# Shaping an antibody against a wheat trypsin inhibitor

A tryptophan on a short strand is the only aromatic residue at this site on the wheat Bowman-Birk type trypsin inhibitor. Most of the site consists of loops, and our binder is an antibody Fv.

Target: EEAMPSAWPCCDECGTCTRMIPPRCTCMDVSPSGCHPACKNCVQTTLGGRDVFWCMLRIENFCKRRCTPAR

Starting binder: VH: EVQLVQSGAEVKKPGSSVKVSCKASGYTFSDHNISWVRQAPGQGLEWMGVILLRYDIINYAQKFQGRVTITADESTSTAYMELSSLRSEDTAVYYCARAFPGRTIYIAYWGQGTLVTVSS VL: NFMLTQPHSVSESPGKTVTISCTRSSGSSGDSQYQWYQQRPGSAPTTVIYEDDKRPSGVPDRFSGSIDSSSNSASLTISGLKTEDEADYYCQSLEDFLYTVVFGGGTKLTVL

The predicted pose of the binder on its target:
Amino acid sequence: EEAMPSAWPCCDECGTCTRMIPPRCTCMDVSPSGCHPACKNCVQTTLGGRDVFWCMLRIENFCKRRCTPAR
Amino acid sequence: EVQLVQSGAEVKKPGSSVKVSCKASGYTFSDHNISWVRQAPGQGLEWMGVILLRYDIINYAQKFQGRVTITADESTSTAYMELSSLRSEDTAVYYCARAFPGRTIYIAYWGQGTLVTVSS
Amino acid sequence: NFMLTQPHSVSESPGKTVTISCTRSSGSSGDSQYQWYQQRPGSAPTTVIYEDDKRPSGVPDRFSGSIDSSSNSASLTISGLKTEDEADYYCQSLEDFLYTVVFGGGTKLTVL
Repeated sequence: EEAMPSAWPCCDECGTCTRMIPPRCTCMDVSPSGCHPACKNCVQTTLGGRDVFWCMLRIENFCKRRCTPAR
Repeated sequence: EVQLVQSGAEVKKPGSSVKVSCKASGYTFSDHNISWVRQAPGQGLEWMGVILLRYDIINYAQKFQGRVTITADESTSTAYMELSSLRSEDTAVYYCARAFPGRTIYIAYWGQGTLVTVSS
Repeated sequence: NFMLTQPHSVSESPGKTVTISCTRSSGSSGDSQYQWYQQRPGSAPTTVIYEDDKRPSGVPDRFSGSIDSSSNSASLTISGLKTEDEADYYCQSLEDFLYTVVFGGGTKLTVL
């Protein structure tokens, strides 16, 4: 059974955002294992010698909330 | 209050190495990235690399790839930058720097700088 | 793989307004990409503008930032110039994808 999916879009490491309302933002989150299933453009790349996946989108409210709880 | 306190000035001979420390306080060390930036006398700011503490990944500027090693010790909340095979043009002030919350490479806080002089 | 170009120096009289440009060599500017740092002689840099046009707490409102997407550039504007504004100014941008920081070459501001 799939665990309850986190609400997506979400982003812990916000990239850049347009000045529109709502803003369209990029997200700099990376993962060694893949992107969220809803990400329509999951790119595999190398960062600091490590293979990682990055969701290469600029979408509305990508940075509105974090994927992980605030500490 | 966020503080980044760096190790003291060093005088080095060409061909040697230097390791600069950056002790962080006032925040949860592993929650933020640390960049290293240098500035030669009379010159501009030059980015050297960043350690992404959340991911344990280091991204080096191409110019320094192979000569710089960036590390961190979470137990002491200290980041390190080691530059090897020193040359006279490596004489510079070396800064550590931390980003604002939620913006991973946007620099908000700067250490006081560490002067490294490379001379014979 | 882009560069940021700033004028080497600018000067203006106290009380006047100066604008320092920062032009990106390639790629498109997006909003919230540009930061500006002030560095007085002998001191570490400090941030005066982040996310293109926002001021950290304690930075006077006579410091302002803007971007011009059509010329692929950012600008720092300092109005009501004071002698203490004499410093070096650096713009900074980023490559989102690579966690890479790029600084402009710096601009020496002289207040005459």

Every structure and binding outcome here comes from computation, not measurement. Binder residues are marked heavy or light, and unmarked residues belong to the target. Numbering is sequential along each chain.

## Candidate 1

Problem: What follows from heavy P101→L and R103→K in CDR-H3, with light S29→V in CDR-L1?

Solution: Predicted affinity holds steady, so the start remains the current lead. The lysine loses arginine's hydrogen bond to the G15 backbone and only grazes C14, but heavy T104 gains bonds to C14, perhaps compensating. The other two positions make no lasting contact.

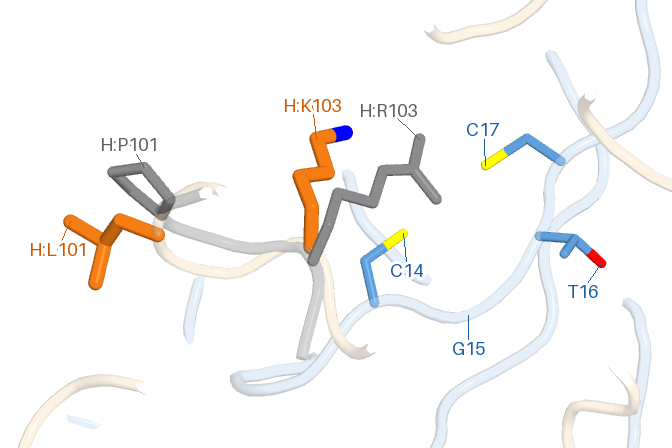
Heavy R103→K and P101→L by target C14 and G15, with old side chains gray, new ones orange and target residues blue. In every panel, a dashed line is a polar contact in that particular model; the text goes by what most predictions agree on, which may be fewer bonds.

## Candidate 2

Problem: How much do heavy I105→L in CDR-H3 and light D31→E in CDR-L1 matter?

Solution: Predicted affinity rises sharply, and both are carried forward. Glutamate still rests against T18 and adds a salt bridge and a backbone hydrogen bond to R58, plausibly helped by its extra carbon. Leucine, like isoleucine, merely brushes M28, though its neighbours heavy T104 and Y106 gain bonds to target C14 and T16. Neither change can claim sole credit.

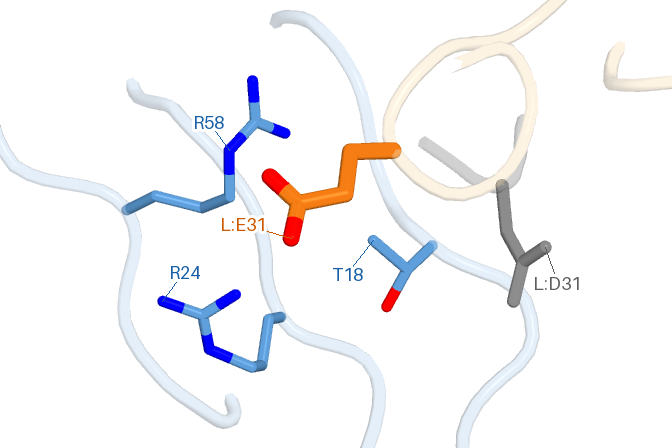
Light D31→E by target T18 and R58, with the old binder superposed.

## Candidate 3

Problem: What about heavy Y55→F and I58→T in CDR-H2, with light Q33→E in CDR-L1?

Solution: Predicted affinity hardly moves, and none is kept. Phenylalanine adds contact with D29, threonine bonds to G48 backbone to backbone, and glutamate reproduces glutamine's contacts. Heavy Y106 loses its bond to T16, possibly offsetting the gains.

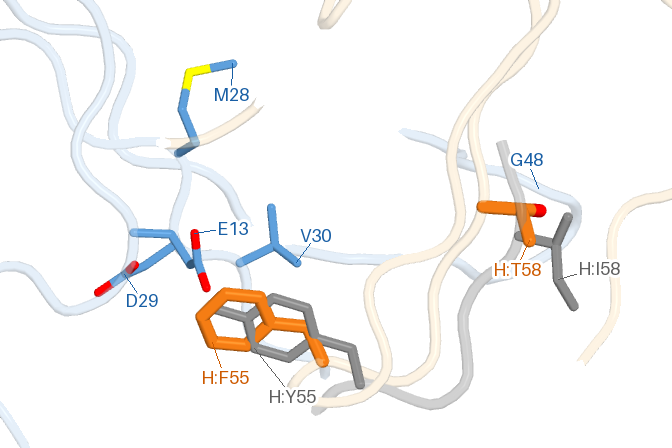
Heavy Y55→F and I58→T by target E13, D29, V30 and G48.

## Candidate 4

Problem: How do heavy D31→Q in CDR-H1, heavy Y106→S and light Q33→T fare?

Solution: Predicted affinity falls, so the current lead stands. Heavy position 31 gives up a salt bridge with R71, serine loses tyrosine's bond to T16, and threonine loses glutamine's bond to the C17 backbone. Both small side chains may lack the reach.

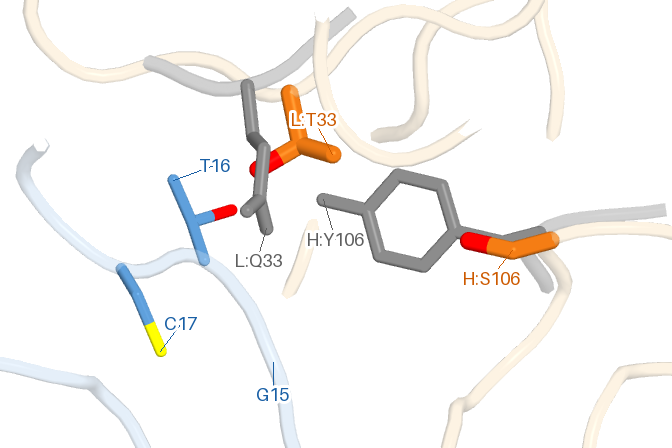
Light Q33→T and heavy Y106→S by target G15, T16 and C17.

## Candidate 5

Problem: What do heavy D56→W, heavy L105→W and light Q33→N bring?

Solution: A fall in predicted affinity, and all are dropped. Heavy W105 settles against M28 and asparagine keeps the C17 bond, but heavy W56 lets go of R50. Heavy G102 also loses its backbone bond to C14, suggesting that added bulk disturbs CDR-H3.

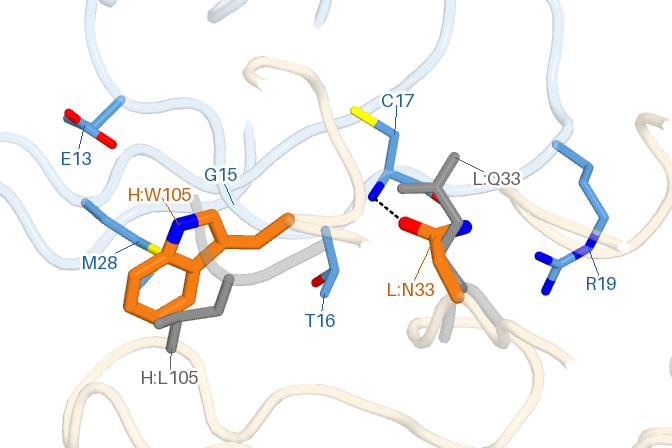
Light Q33→N and heavy L105→W by target T16, C17 and M28.

## Candidate 6

Problem: What if heavy I57→V in CDR-H2 accompanies light Q33→E?

Solution: Predicted affinity stays level, and the current lead remains. The smaller valine touches L47 but no longer R50, while glutamate again matches glutamine at T16 and C17.

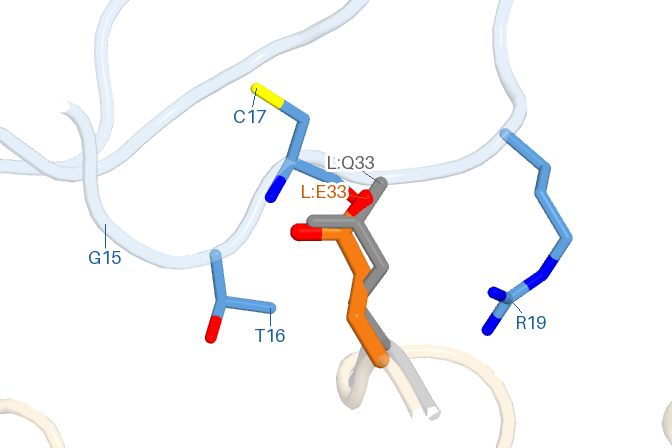
Light Q33→E by target T16 and C17.

## Candidate 7

Problem: Where do light E31→D and, in CDR-L3, light Y99→F take us?

Solution: Predicted affinity falls, and neither is kept. The shorter aspartate loses the R58 salt bridge. Phenylalanine still lies against M28, L47 and W54 and adds V30, but has no hydroxyl for the M28 backbone. Either loss could contribute.

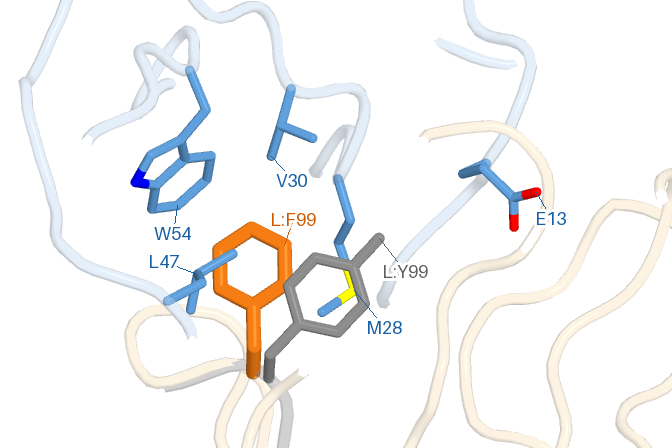
Light Y99→F by target M28, V30, L47 and W54.

## Candidate 8

Problem: What happens with heavy I57→V, light Q33→E and light Y99→M?

Solution: Predicted affinity rises slightly, and all three enter the current lead. Candidate 6 had only the first two, so methionine appears to make the difference. It gives up tyrosine's bond to the M28 backbone yet still touches M28, L47 and W54. A flexible, nonpolar chain may fit this hydrophobic patch more easily than a ring.

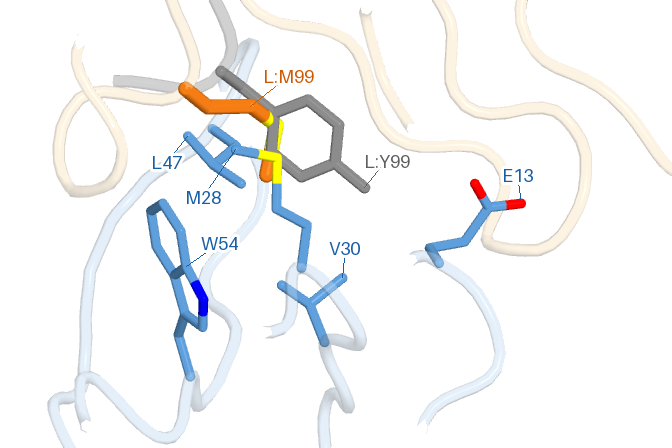
Light Y99→M by target M28, L47 and W54.

## Candidate 9

Problem: What comes of heavy Y55→I and D56→W?

Solution: Predicted affinity is much the same, and the current lead stays. Tyrosine's contacts with E13, D29 and V30 disappear, as does aspartate's salt bridge with R50. Both replacements bond to R50 through their backbones, and heavy R54 gains salt bridges with D12 and D29, which may compensate.

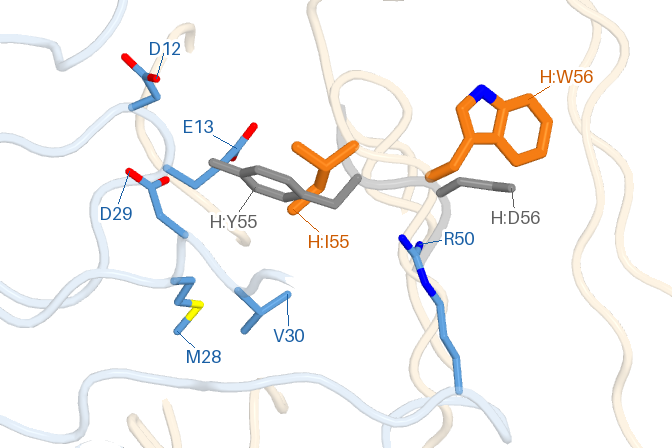
Heavy Y55→I and D56→W by target E13, D29, V30 and R50.

## Candidate 10

Problem: How do heavy Y55→F and I58→T behave alongside light G30→D in CDR-L1?

Solution: A slight rise in predicted affinity makes this the current lead. The contacts do not explain it: phenylalanine loses a hydrogen bond to D29, and the backbone bonds to G48 and R19 persist. Aspartate's charge may suit nearby R19, but candidate 3 had a different background and cannot isolate that effect.

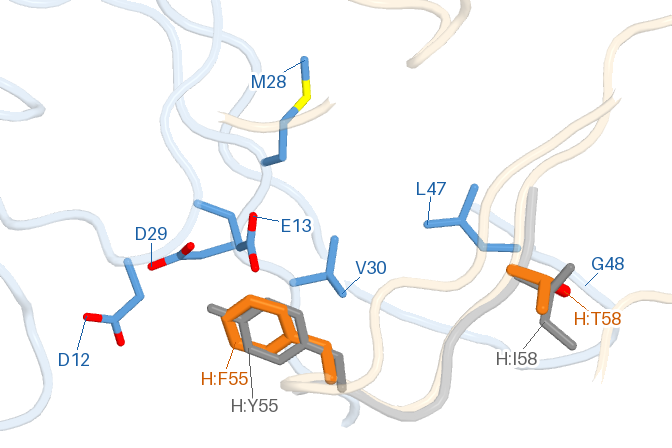
Heavy Y55→F and I58→T by target D29, V30 and G48.

## Candidate 11

Problem: What would you expect from heavy F55→K and Y106→H?

Solution: Predicted affinity is essentially unchanged, and neither is adopted. Lysine trades contact with V30 for a salt bridge with D12, while histidine loses tyrosine's bond to the G15 backbone. The effects may cancel.

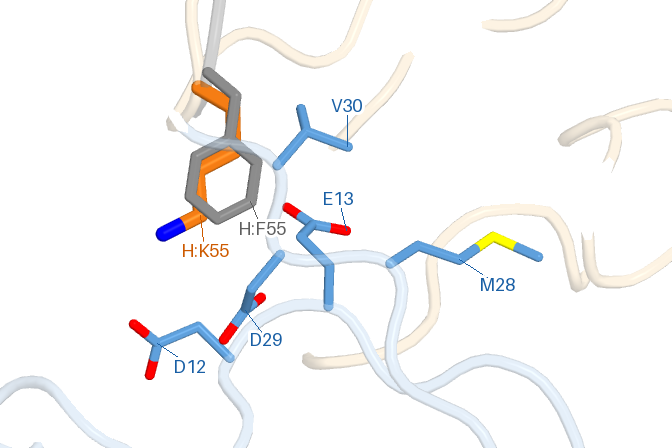
Heavy F55→K by target D12, E13 and D29.

## Candidate 12

Problem: And heavy S30→Q in CDR-H1, heavy T104→E in CDR-H3 and light E33→F?

Solution: Predicted affinity falls steeply, and the candidate is set aside. The binder sits differently. Threonine's bonds to E13 and C14 give way to glutamate's contacts with T16, T26 and R58, perhaps because acidic E13 repels the new charge. Phenylalanine lies against T18 and R19 without the C17 bond. Heavy position 30 has no stable contact either way.

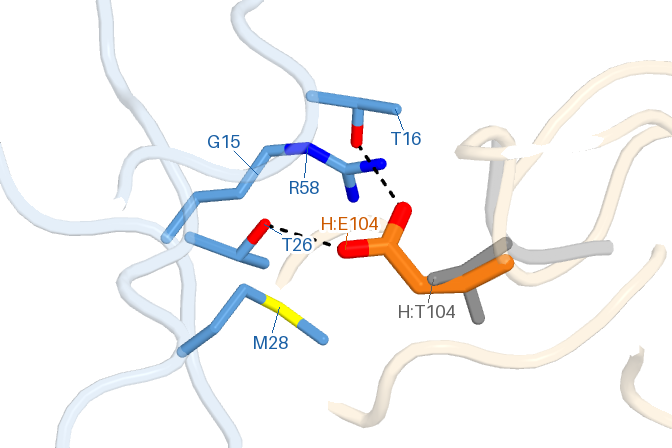
Heavy T104→E by target T16, T26 and R58, with the old binder superposed.

## Candidate 13

Problem: What do heavy T58→I, G102→V and R103→K do together?

Solution: They bring a large fall in predicted affinity, so the current lead holds. The binder is repositioned, and the bonds from these positions to the G48, C14 and G15 backbones vanish. Valine instead meets T26, M28 and W54, and lysine pairs with E13. Since earlier designs tolerate the isoleucine and lysine, suspicion rests on valine, which may not fit where glycine does.

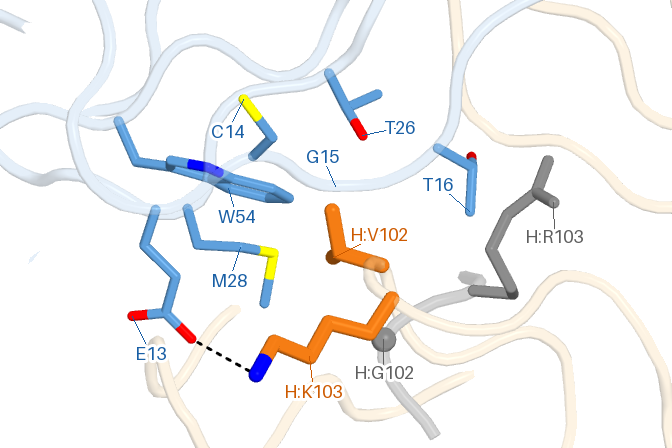
Heavy R103→K and G102→V by target E13, C14 and W54, with the old binder superposed.

## Candidate 14

Problem: What is the effect of heavy D56→G and T58→I?

Solution: Predicted affinity scarcely shifts, and neither is retained. The backbone bonds to R50 and G48 survive both substitutions. The R50 salt bridge goes, perhaps balanced by a new one between light D30 and target R19.

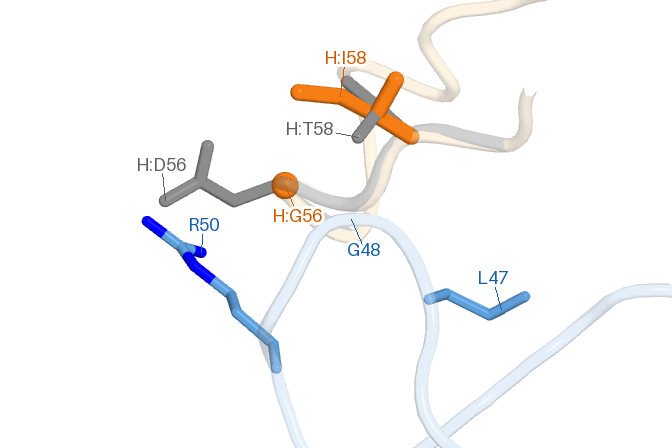
Heavy T58→I and D56→G by target L47, G48 and R50.

## Candidate 15

Problem: How about light E31→D, with light F97→P and M99→R in CDR-L3?

Solution: Predicted affinity falls, leaving the current lead in place. Aspartate gains a backbone bond to R58, but proline touches only W54 where phenylalanine covers T26, M56 and L57. Arginine bonds to the M28 backbone yet leaves L47, and its charge probably suits this nonpolar patch poorly.

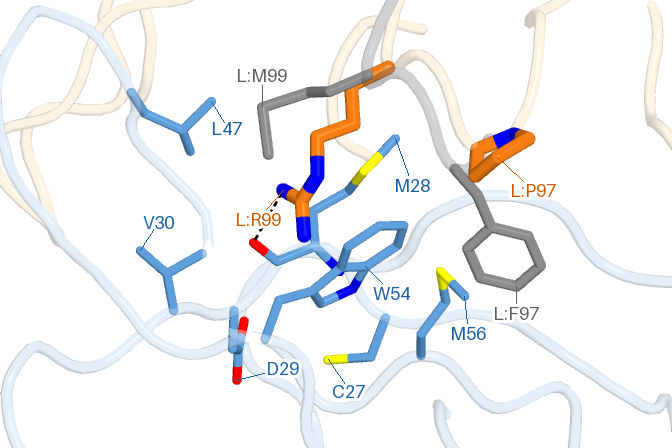
Light M99→R and F97→P by target M28, L47, W54 and M56.

## Candidate 16

Problem: What results from heavy R54→N in CDR-H2, heavy G102→R and light D96→Y in CDR-L3?

Solution: Predicted affinity falls, and none is kept. Asparagine reduces the E13 salt bridge to a hydrogen bond. Arginine keeps the C14 bond and adds others, but brings positive charge close to R66. Tyrosine swaps aspartate's bonds to T16 and T26 for bonds to C27, W54 and C55. The new contacts apparently do not repay these costs.

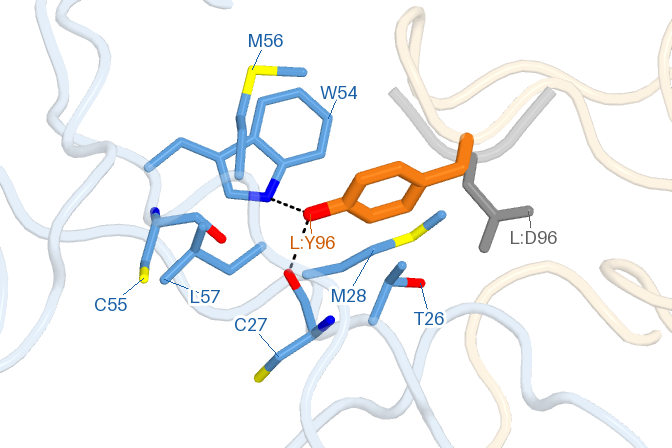
Light D96→Y by target T26, C27, W54 and C55.

## What this target wants

Candidate 10 is the best overall, with predicted affinity far above the start. It carries heavy Y55→F, I57→V, I58→T and I105→L, and light G30→D, D31→E, Q33→E and Y99→M.

Final binder: VH: EVQLVQSGAEVKKPGSSVKVSCKASGYTFSDHNISWVRQAPGQGLEWMGVILLRFDVTNYAQKFQGRVTITADESTSTAYMELSSLRSEDTAVYYCARAFPGRTLYIAYWGQGTLVTVSS VL: NFMLTQPHSVSESPGKTVTISCTRSSGSSDESEYQWYQQRPGSAPTTVIYEDDKRPSGVPDRFSGSIDSSSNSASLTISGLKTEDEADYYCQSLEDFLMTVVFGGGTKLTVL

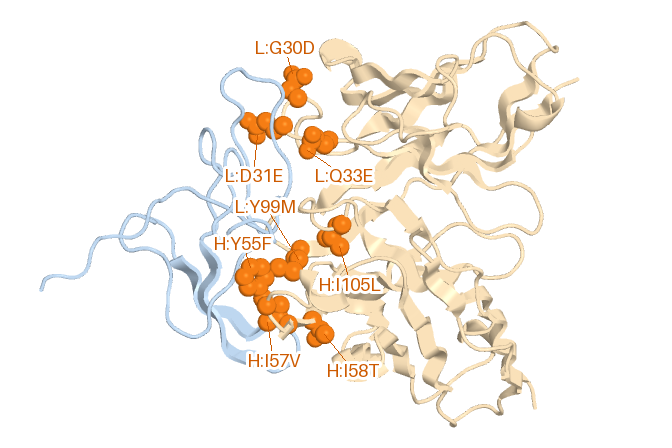
The whole final complex, with the target pale blue, the binder pale orange and side chains that differ from the start as orange spheres.

The predictions favor a binder that hydrogen-bonds along the target's backbone from E13 to R19, using glycine at heavy 102, threonine at heavy 104, aspartate at light 96 and glutamate or glutamine at light 33. They also favor complementary charges, with heavy R54 facing E13 and light D52 facing R19. Designs with glutamate at light 31 fare better than those with aspartate, although the final model lacks its R58 salt bridge.

Nonpolar side chains are preferred in the rest of the CDR-L3 interface: light M99 against M28, L47 and W54, and light F97 against M56 and L57. Heavy positions 55 to 58 are more forgiving.

The predictions discourage bulk or charge at heavy 102 and 104, short or aromatic side chains at light 33, proline at light 97 and arginine at light 99. Each warning is an inference, since these changes all come in combination with others.